# A Helical Minibinder at the Surface of Gp51

The target, Gp51 or one domain of it: MTIGIHSAILIKDQKMILKDALLLYVSDLQKKHFGAKVIDKDDYLSKMKEVEEIVRILHLNDLYKYR

The starting design, a 90-residue minibinder: SLHASKEEQKAMARSMLREIIATIEKAEAELEALGPEDKEIADKLAIAKDFRFTAELYMNIVNKEDSKLTFQKPLSIILDLRGYVNDLVN

The predicted pose of the binder on its target:
């Protein structure tokens, strides 16, 4: 539960905080590339790939609970 | 009505995200059929997949019962995403 034998075990509240933080980061990243155009396509794609890995490794993206 | 309830705002966000995802899925299928060996097509497909990932992340957050995000912040982010998706497909 709280012991991270594999270093990546998070409790529900920690997962929620990280998901909120990543949502804001992704929004900012997309604004920088598609809006302000201050980062190039390769930089954008590389950073988005890292975000996807973080979400996957830390199990931040659960199945939908609502219908 | 005077103001949309929290549940009405969440339902609107879910509806918008479903439409965005459907648009992205169609774009992904068309790009795959055109041949992702072409770098321009492959880059567009990667961008479409990023938009799909983003939409699914927002959907997960909107669907969480105890989400801390305010509806207005998620809605503005969803509207930005809709614009990016429209630009990709047009």
């Amino acid at each position: 539960m709280t012991i991270g034998i594999h270093s990546a075990i998070l409790i529900k509240d920690q997962k929620m905080i990280l998901k909120d933080a990543l949502l804001l980061y992704v929004s900012d990243l997309q604004k920088k590339h598609f809006g302000a155009k201050v980062i190039d396509k390769d930089d954008y794609l590389s950073k988005m790939k890292e975000v996807e890995e973080i979400v996957r490794i830390l199990h931040l993206n659960d199945l939908y609970k609502y219908r | 009505s005077l103001h949309a309830s929290k549940e009405e705002q969440k339902a609107m966000a879910r509806s918008m995200l479903r439409e965005i995802i459907a648009t992205i899925e169609k774009a992904e299928a068309e790009l795959e059929a055109l041949g992702p060996e072409d770098k321009e097509i492959a880059d567009k497909l990667a961008i479409a997949k990023d938009f799909r990932f983003t939409a699914e992340l927002y959907m997960n957050i909107v669907n969480k019962e105890d989400s801390k995000l305010t509806f207005q912040k998620p809605l503005s982010i969803i509207l930005d995403l809709r614009g990016y998706v429209n630009d990709l497909v047009n």

The site is largely helical. The binder's second helix lies along nonpolar target residues including Leu23, Val26, Phe34, Met48, Val51 and Val55, with the polar Gln30 and Tyr44 among them. Charged target residues such as Lys12, Lys19, Lys41 and Glu52 also face the binder, whose third helix and the loop before it add further contacts.

All structures and binding changes described here are computed predictions, not laboratory measurements. Each mutant is made from the best design so far, called the parent sequence, and replaces it only if predicted to bind better.

## 1. L81S

Leu81, on the binder's third helix, only grazes target Gln30. L81S is likely a setback. Ser81 has no lasting target contact, and binder Lys64 loses its salt bridge to target Asp62. Since the leucine's direct contact is so light, it may matter more as a support for the binder's fold.

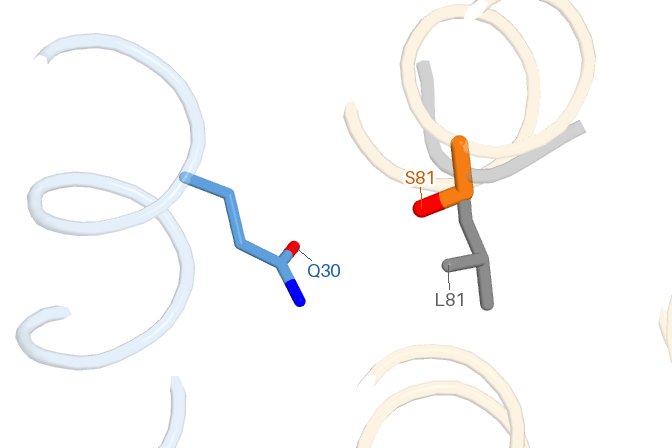
L81S beside target Gln30, with the old side chain in gray, the new one in orange and the target in blue. In every panel, a dashed line is a polar contact in that particular model; the description keeps to bonds found in a majority of the models.

## 2. F51A and T54D

Binder Phe51 rests against target Phe34, while binder Thr54 touches target Val26 and hydrogen-bonds to Gln30. The prediction for F51A with T54D is greatly reduced binding. The mutant cannot be placed reliably on the target. Losing an aromatic ring and putting a charge beside a valine could both be costly, but their effects cannot be separated here.

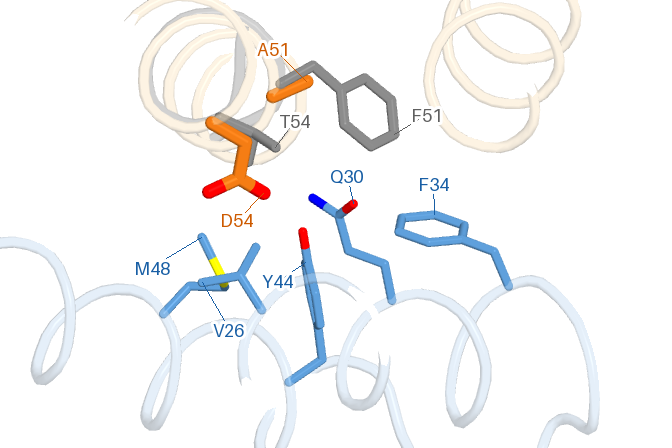
F51A and T54D laid onto the parent's pose, near target Val26, Gln30 and Phe34.

## 3. Y84D

Binder Tyr84 reaches from the third helix to target Gln30 and Phe34. With Y84D in place, predicted binding is far weaker than for the parent sequence. No dependable complex emerges. A short, charged aspartate presumably cannot cover the target's phenyl ring as tyrosine does.

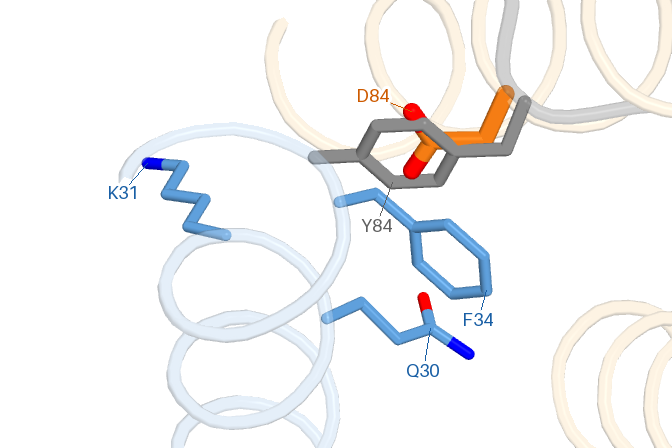
Y84D with target Gln30, Lys31 and Phe34.

## 4. F51Y

This mutation adds a hydroxyl to binder Phe51, the ring that meets target Phe34. If F51Y is made, binding is likely to be much poorer. The modelled arrangement is too uncertain to show contacts. One possibility is that the hydroxyl finds neither room nor a hydrogen-bond partner.

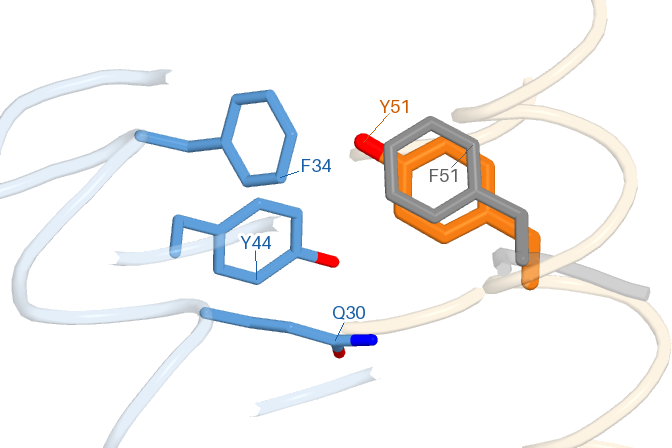
F51Y with target Gln30, Phe34 and Tyr44.

## 5. F53I and L57E

Binder Phe53 spans target Met48, Val51, Glu52 and Val55, and binder Leu57 touches target Leu23. F53I with L57E is likely a major setback. The mutant takes up no well-defined position. Isoleucine probably covers less of the patch, and glutamate is a poor partner for leucine, so either or both may be responsible.

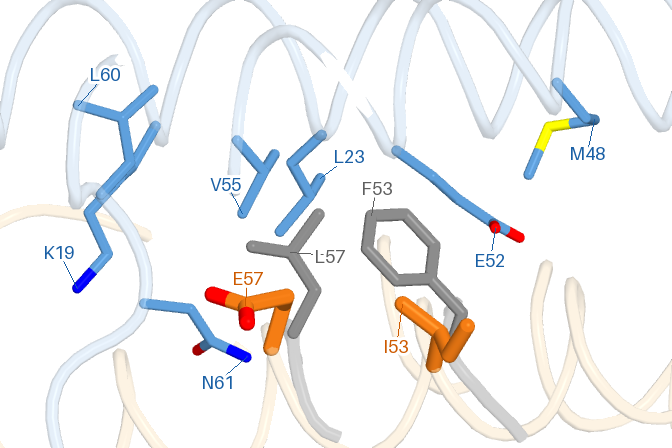
F53I and L57E laid onto the parent's pose, near target Leu23, Met48, Glu52 and Val55.

## 6. D66Y and P74L

Asp66, in the binder's loop, forms a salt bridge with target Lys12, while Pro74, in its third helix, has no persistent target contact. The prediction for D66Y with P74L is enhanced binding, and both mutations enter the parent sequence.

Binder Tyr66 finds no steady partner in this model, Leu74 only brushes target Leu23, and binder Lys64 loses its salt bridge to target Asp62. These contacts do not explain the gain. Replacing proline may steady the helix, but neither mutation is tested alone.

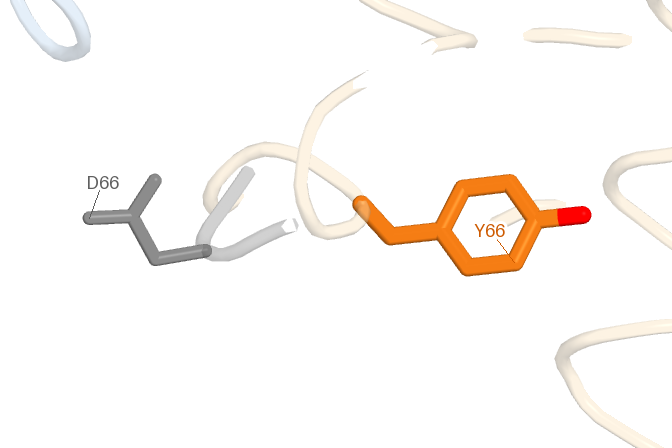
D66Y with the old binder laid onto the new pose, and no target residue near enough to draw.

## 7. F51T

In the new parent sequence, binder Phe51 lies against target Gln30 and Phe34. With F51T in place, binding is expected to be weaker. Thr51 scarcely reaches target Phe34 and Tyr44; binder Ile47 picks up target Leu45, while binder Phe53 loses target Val51. Threonine seems too small to stand in for the ring.

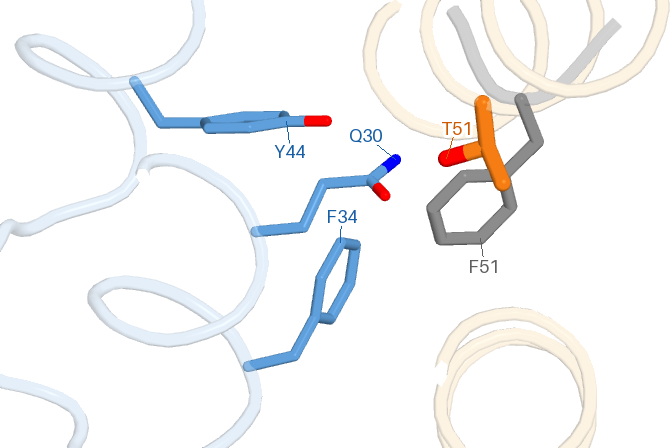
F51T with target Gln30, Phe34 and Tyr44.

## 8. N60S

Binder Asn60 hydrogen-bonds to target Lys19 and the backbone of target Leu63. If N60S is made, binding is likely to be comparable. Ser60 keeps the bond to Lys19 and rests against Leu63, which suggests that a smaller polar side chain suffices.

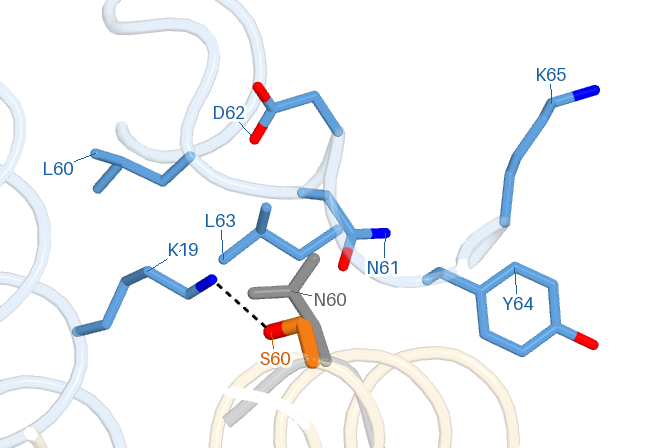
N60S beside target Lys19, Asn61 and Leu63.

## 9. F51Y and K64L

Binder Phe51 contacts target Gln30 and Phe34, and Lys64 in the binder's loop leans on target Met16. F51Y with K64L is likely a severe setback. Tyr51 still meets Phe34, Leu64 touches target Met16 and Lys19, and binder Leu57 gains target Leu22, so the contacts leave the loss unexplained. F51Y is the probable cause, given its large predicted cost alone in mutant 4.

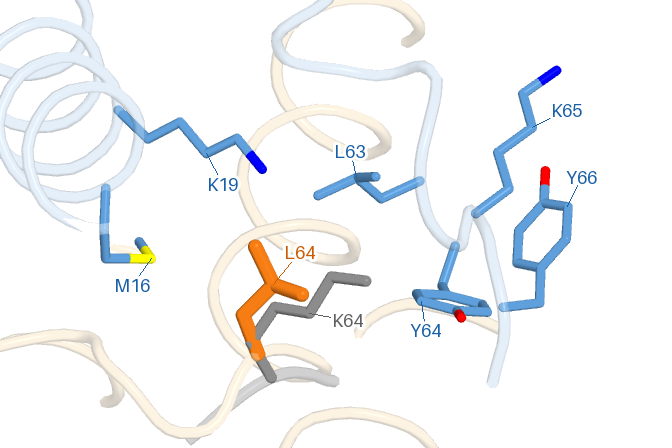
K64L beside target Met16 and Lys19.

## 10. D50T

Binder Asp50 sits against target Met48, close to the like charge of target Glu52. The prediction for D50T is enhanced binding, and the mutation is carried forward. Thr50 packs against target Tyr44 and Met48 and hydrogen-bonds to the tyrosine, while binder Ile61 gains target Met16. Threonine plausibly relieves the repulsion and brings a hydroxyl and a methyl group suited to this partly polar, partly nonpolar surface.

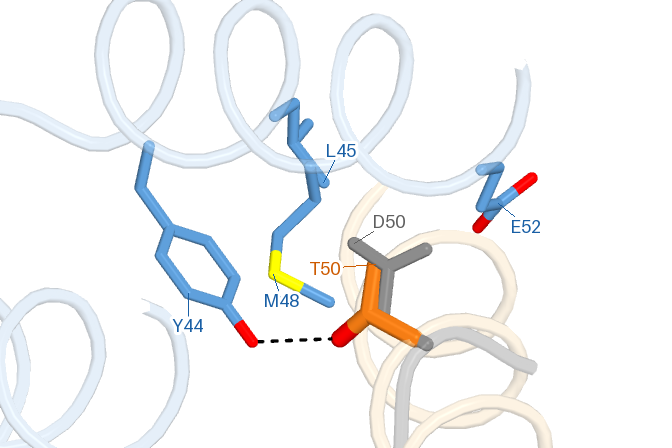
D50T among target Tyr44, Leu45, Met48 and Glu52.

## 11. N60S

Binder Asn60 now hydrogen-bonds to target Lys19 and Asn61, with a backbone bond to target Tyr64. With N60S in place, predicted binding is about the same as for the parent sequence. Serine keeps only the bond to Lys19, implying that the others add little.

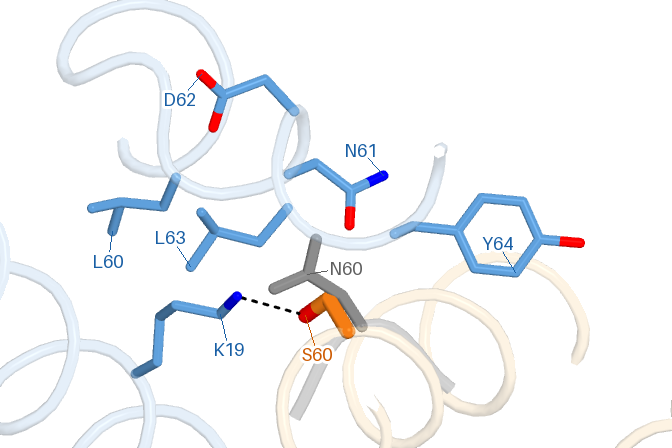
N60S with target Lys19, Asn61 and Tyr64.

## 12. T50M and L57Q

Binder Thr50 engages target Tyr44 and Met48, while binder Leu57 lightly touches target Leu23 and Asn61. If T50M and L57Q are made, binding is likely to be poorer.

Met50 lies on target Leu45 and Met48 without the bond to Tyr44. Gln57 hydrogen-bonds to target Lys19 and Asn61 and contacts Leu23. However, binder Phe53 loses target Met48 and Val51, and binder Ala46 loses Leu45. The longer methionine may crowd these neighbors, although the glutamine could share the blame.

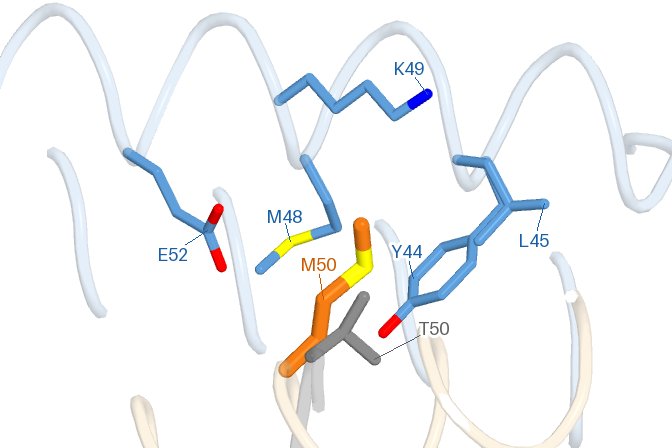
T50M among target Tyr44, Leu45 and Met48.

## 13. D43N

Binder Asp43 forms a salt bridge with target Lys41. D43N is likely a wash. Asn43 stays against the lysine and hydrogen-bonds to it, so a neutral acceptor appears to serve as well as a charge at this end of the helix.

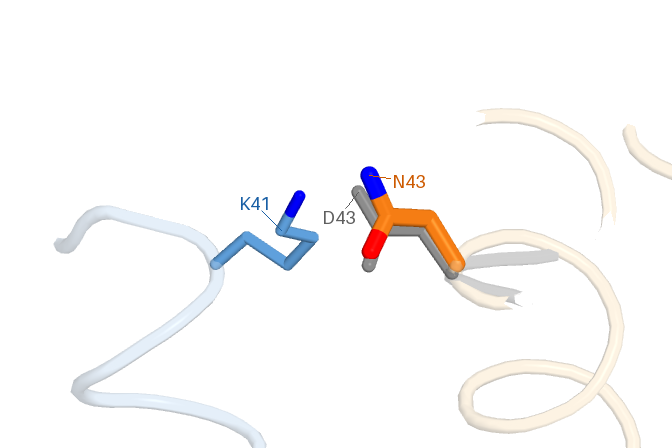
D43N beside target Lys41.

## 14. I47H and L74F

Binder Ile47 contacts target Phe34, and binder Leu74 skims target Leu23. The prediction for I47H with L74F is essentially unchanged binding. His47 hydrogen-bonds to target His33 and meets Phe34 and Tyr44, while Phe74 settles onto Leu23. Binder Ile61 and Tyr66 lose target Met16, however, and binder Leu69 loses target Asp20. The gains and losses may cancel.

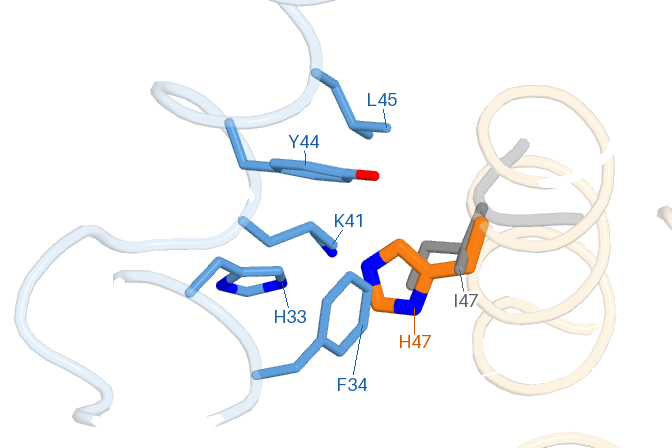
I47H with target His33, Phe34 and Tyr44.

## 15. N60D

The amide of binder Asn60 hydrogen-bonds to target Lys19 and Asn61. With N60D in place, modelled binding roughly matches that of the parent sequence. Asp60 forms a salt bridge with Lys19 but also lies near target Asp62, where repulsion may offset the attraction.

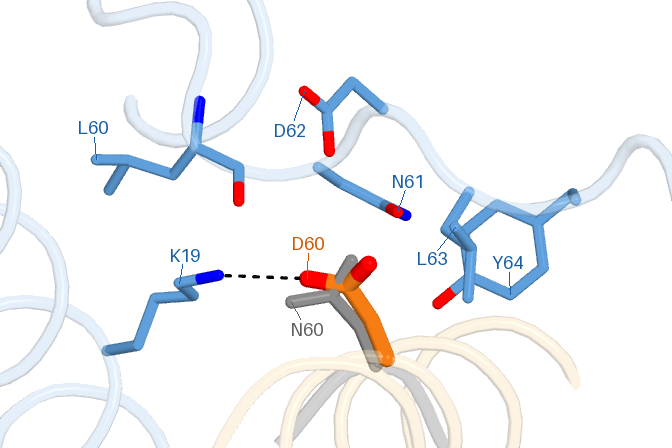
N60D with target Lys19, Asn61 and Asp62.

## 16. Y58I

Binder Tyr58 rests on target Leu23. If Y58I is made, binding is likely to be better, and the mutation joins the parent sequence. Ile58 keeps the contact with Leu23. Binder Leu57 now packs against target Lys19 and Leu23, and binder Ile47 reaches target Lys41, although binder Ile61 and Leu69 lose target Met16 and Leu23, respectively. The smaller aliphatic side chain may let the second helix seat more snugly.

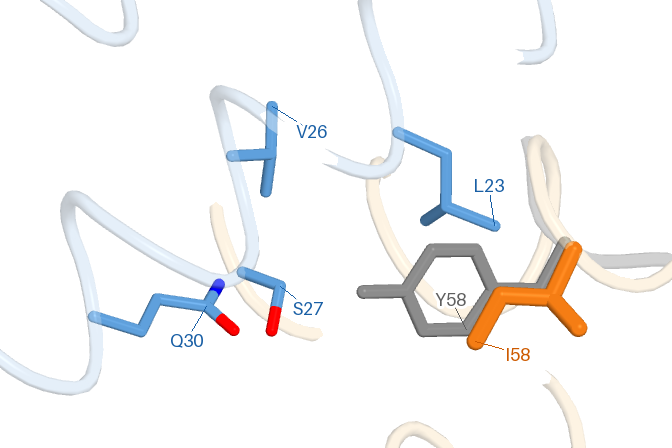
Y58I with target Leu23, Val26, Ser27 and Gln30.

## 17. A46G and I77R

Binder Ala46 touches target Leu45, and Ile77 on the binder's third helix covers target Leu23 and Ser27. A46G with I77R is likely to make little difference. Gly46 has only a faint contact with Leu45. Arg77 keeps the isoleucine's partners and hydrogen-bonds to Ser27, but approaches the like charge of target Lys31. Binder Lys73 no longer reaches target Leu24 or lies near Lys31. These changes plausibly balance.

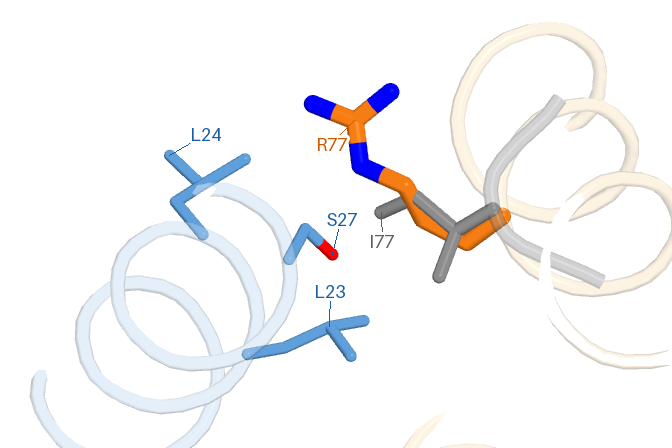
I77R with target Leu23, Leu24 and Ser27.

## 18. K64G

Lys64 in the binder's loop lies against target Met16. The prediction for K64G is no appreciable change in binding, so the parent sequence stands. Glycine makes no sustained target contact, suggesting that the lysine's packing is dispensable.

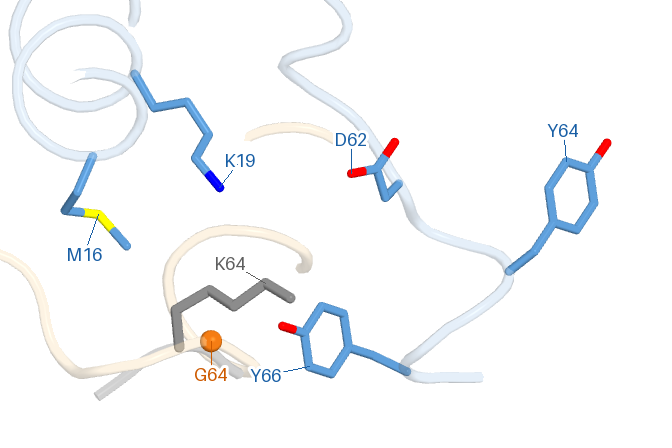
K64G near target Met16, Lys19 and Asp62.

## What Gp51 asks of a binder

The best design carries D50T, Y58I, D66Y and P74L, and is predicted to bind far better than the start.

Its sequence: SLHASKEEQKAMARSMLREIIATIEKAEAELEALGPEDKEIADKLAIAKTFRFTAELIMNIVNKEYSKLTFQKLLSIILDLRGYVNDLVN

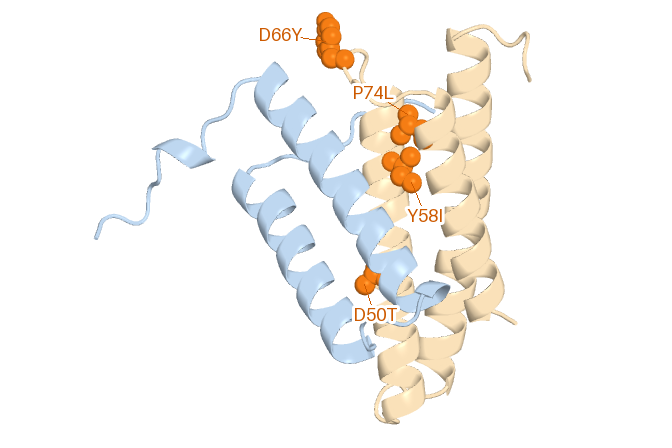
The final complex, with the target in pale blue, the binder in pale orange and the side chains changed from the start as orange spheres.

In this confidently modelled complex, the binder's second helix carries most of the interface. The following loop also contributes, with binder Tyr66 now lying on target Lys12 and Met16.

The predictions favor an aromatic cluster around target Phe34, formed by binder Phe51 and Tyr84. Around target Leu23 they favor aliphatic residues: the best design uses Leu57, Ile58 and Ile61, with isoleucine preferred over tyrosine at 58. Binder position 50 suits a small, neutral threonine that can bond to target Tyr44. Binder Phe53, over the target's Met48 patch, and Thr54, bonded to target Gln30, seem worth keeping, although they, like Leu57, are changed only in paired mutations. Binder Tyr66 and Leu74 are favored as a pair, and leucine over serine at 81.

The margins look more tolerant. Binder position 43 accepts aspartate or asparagine opposite target Lys41, position 60 accepts asparagine, serine or aspartate opposite target Lys19, and position 64 can do without its side chain.

The predictions disfavor shrinking or hydroxylating binder Phe51, and placing acidic residues against the target's nonpolar surface or near its Glu52. Added hydrogen bonds alone do not ensure better predicted binding, particularly when packing is lost elsewhere.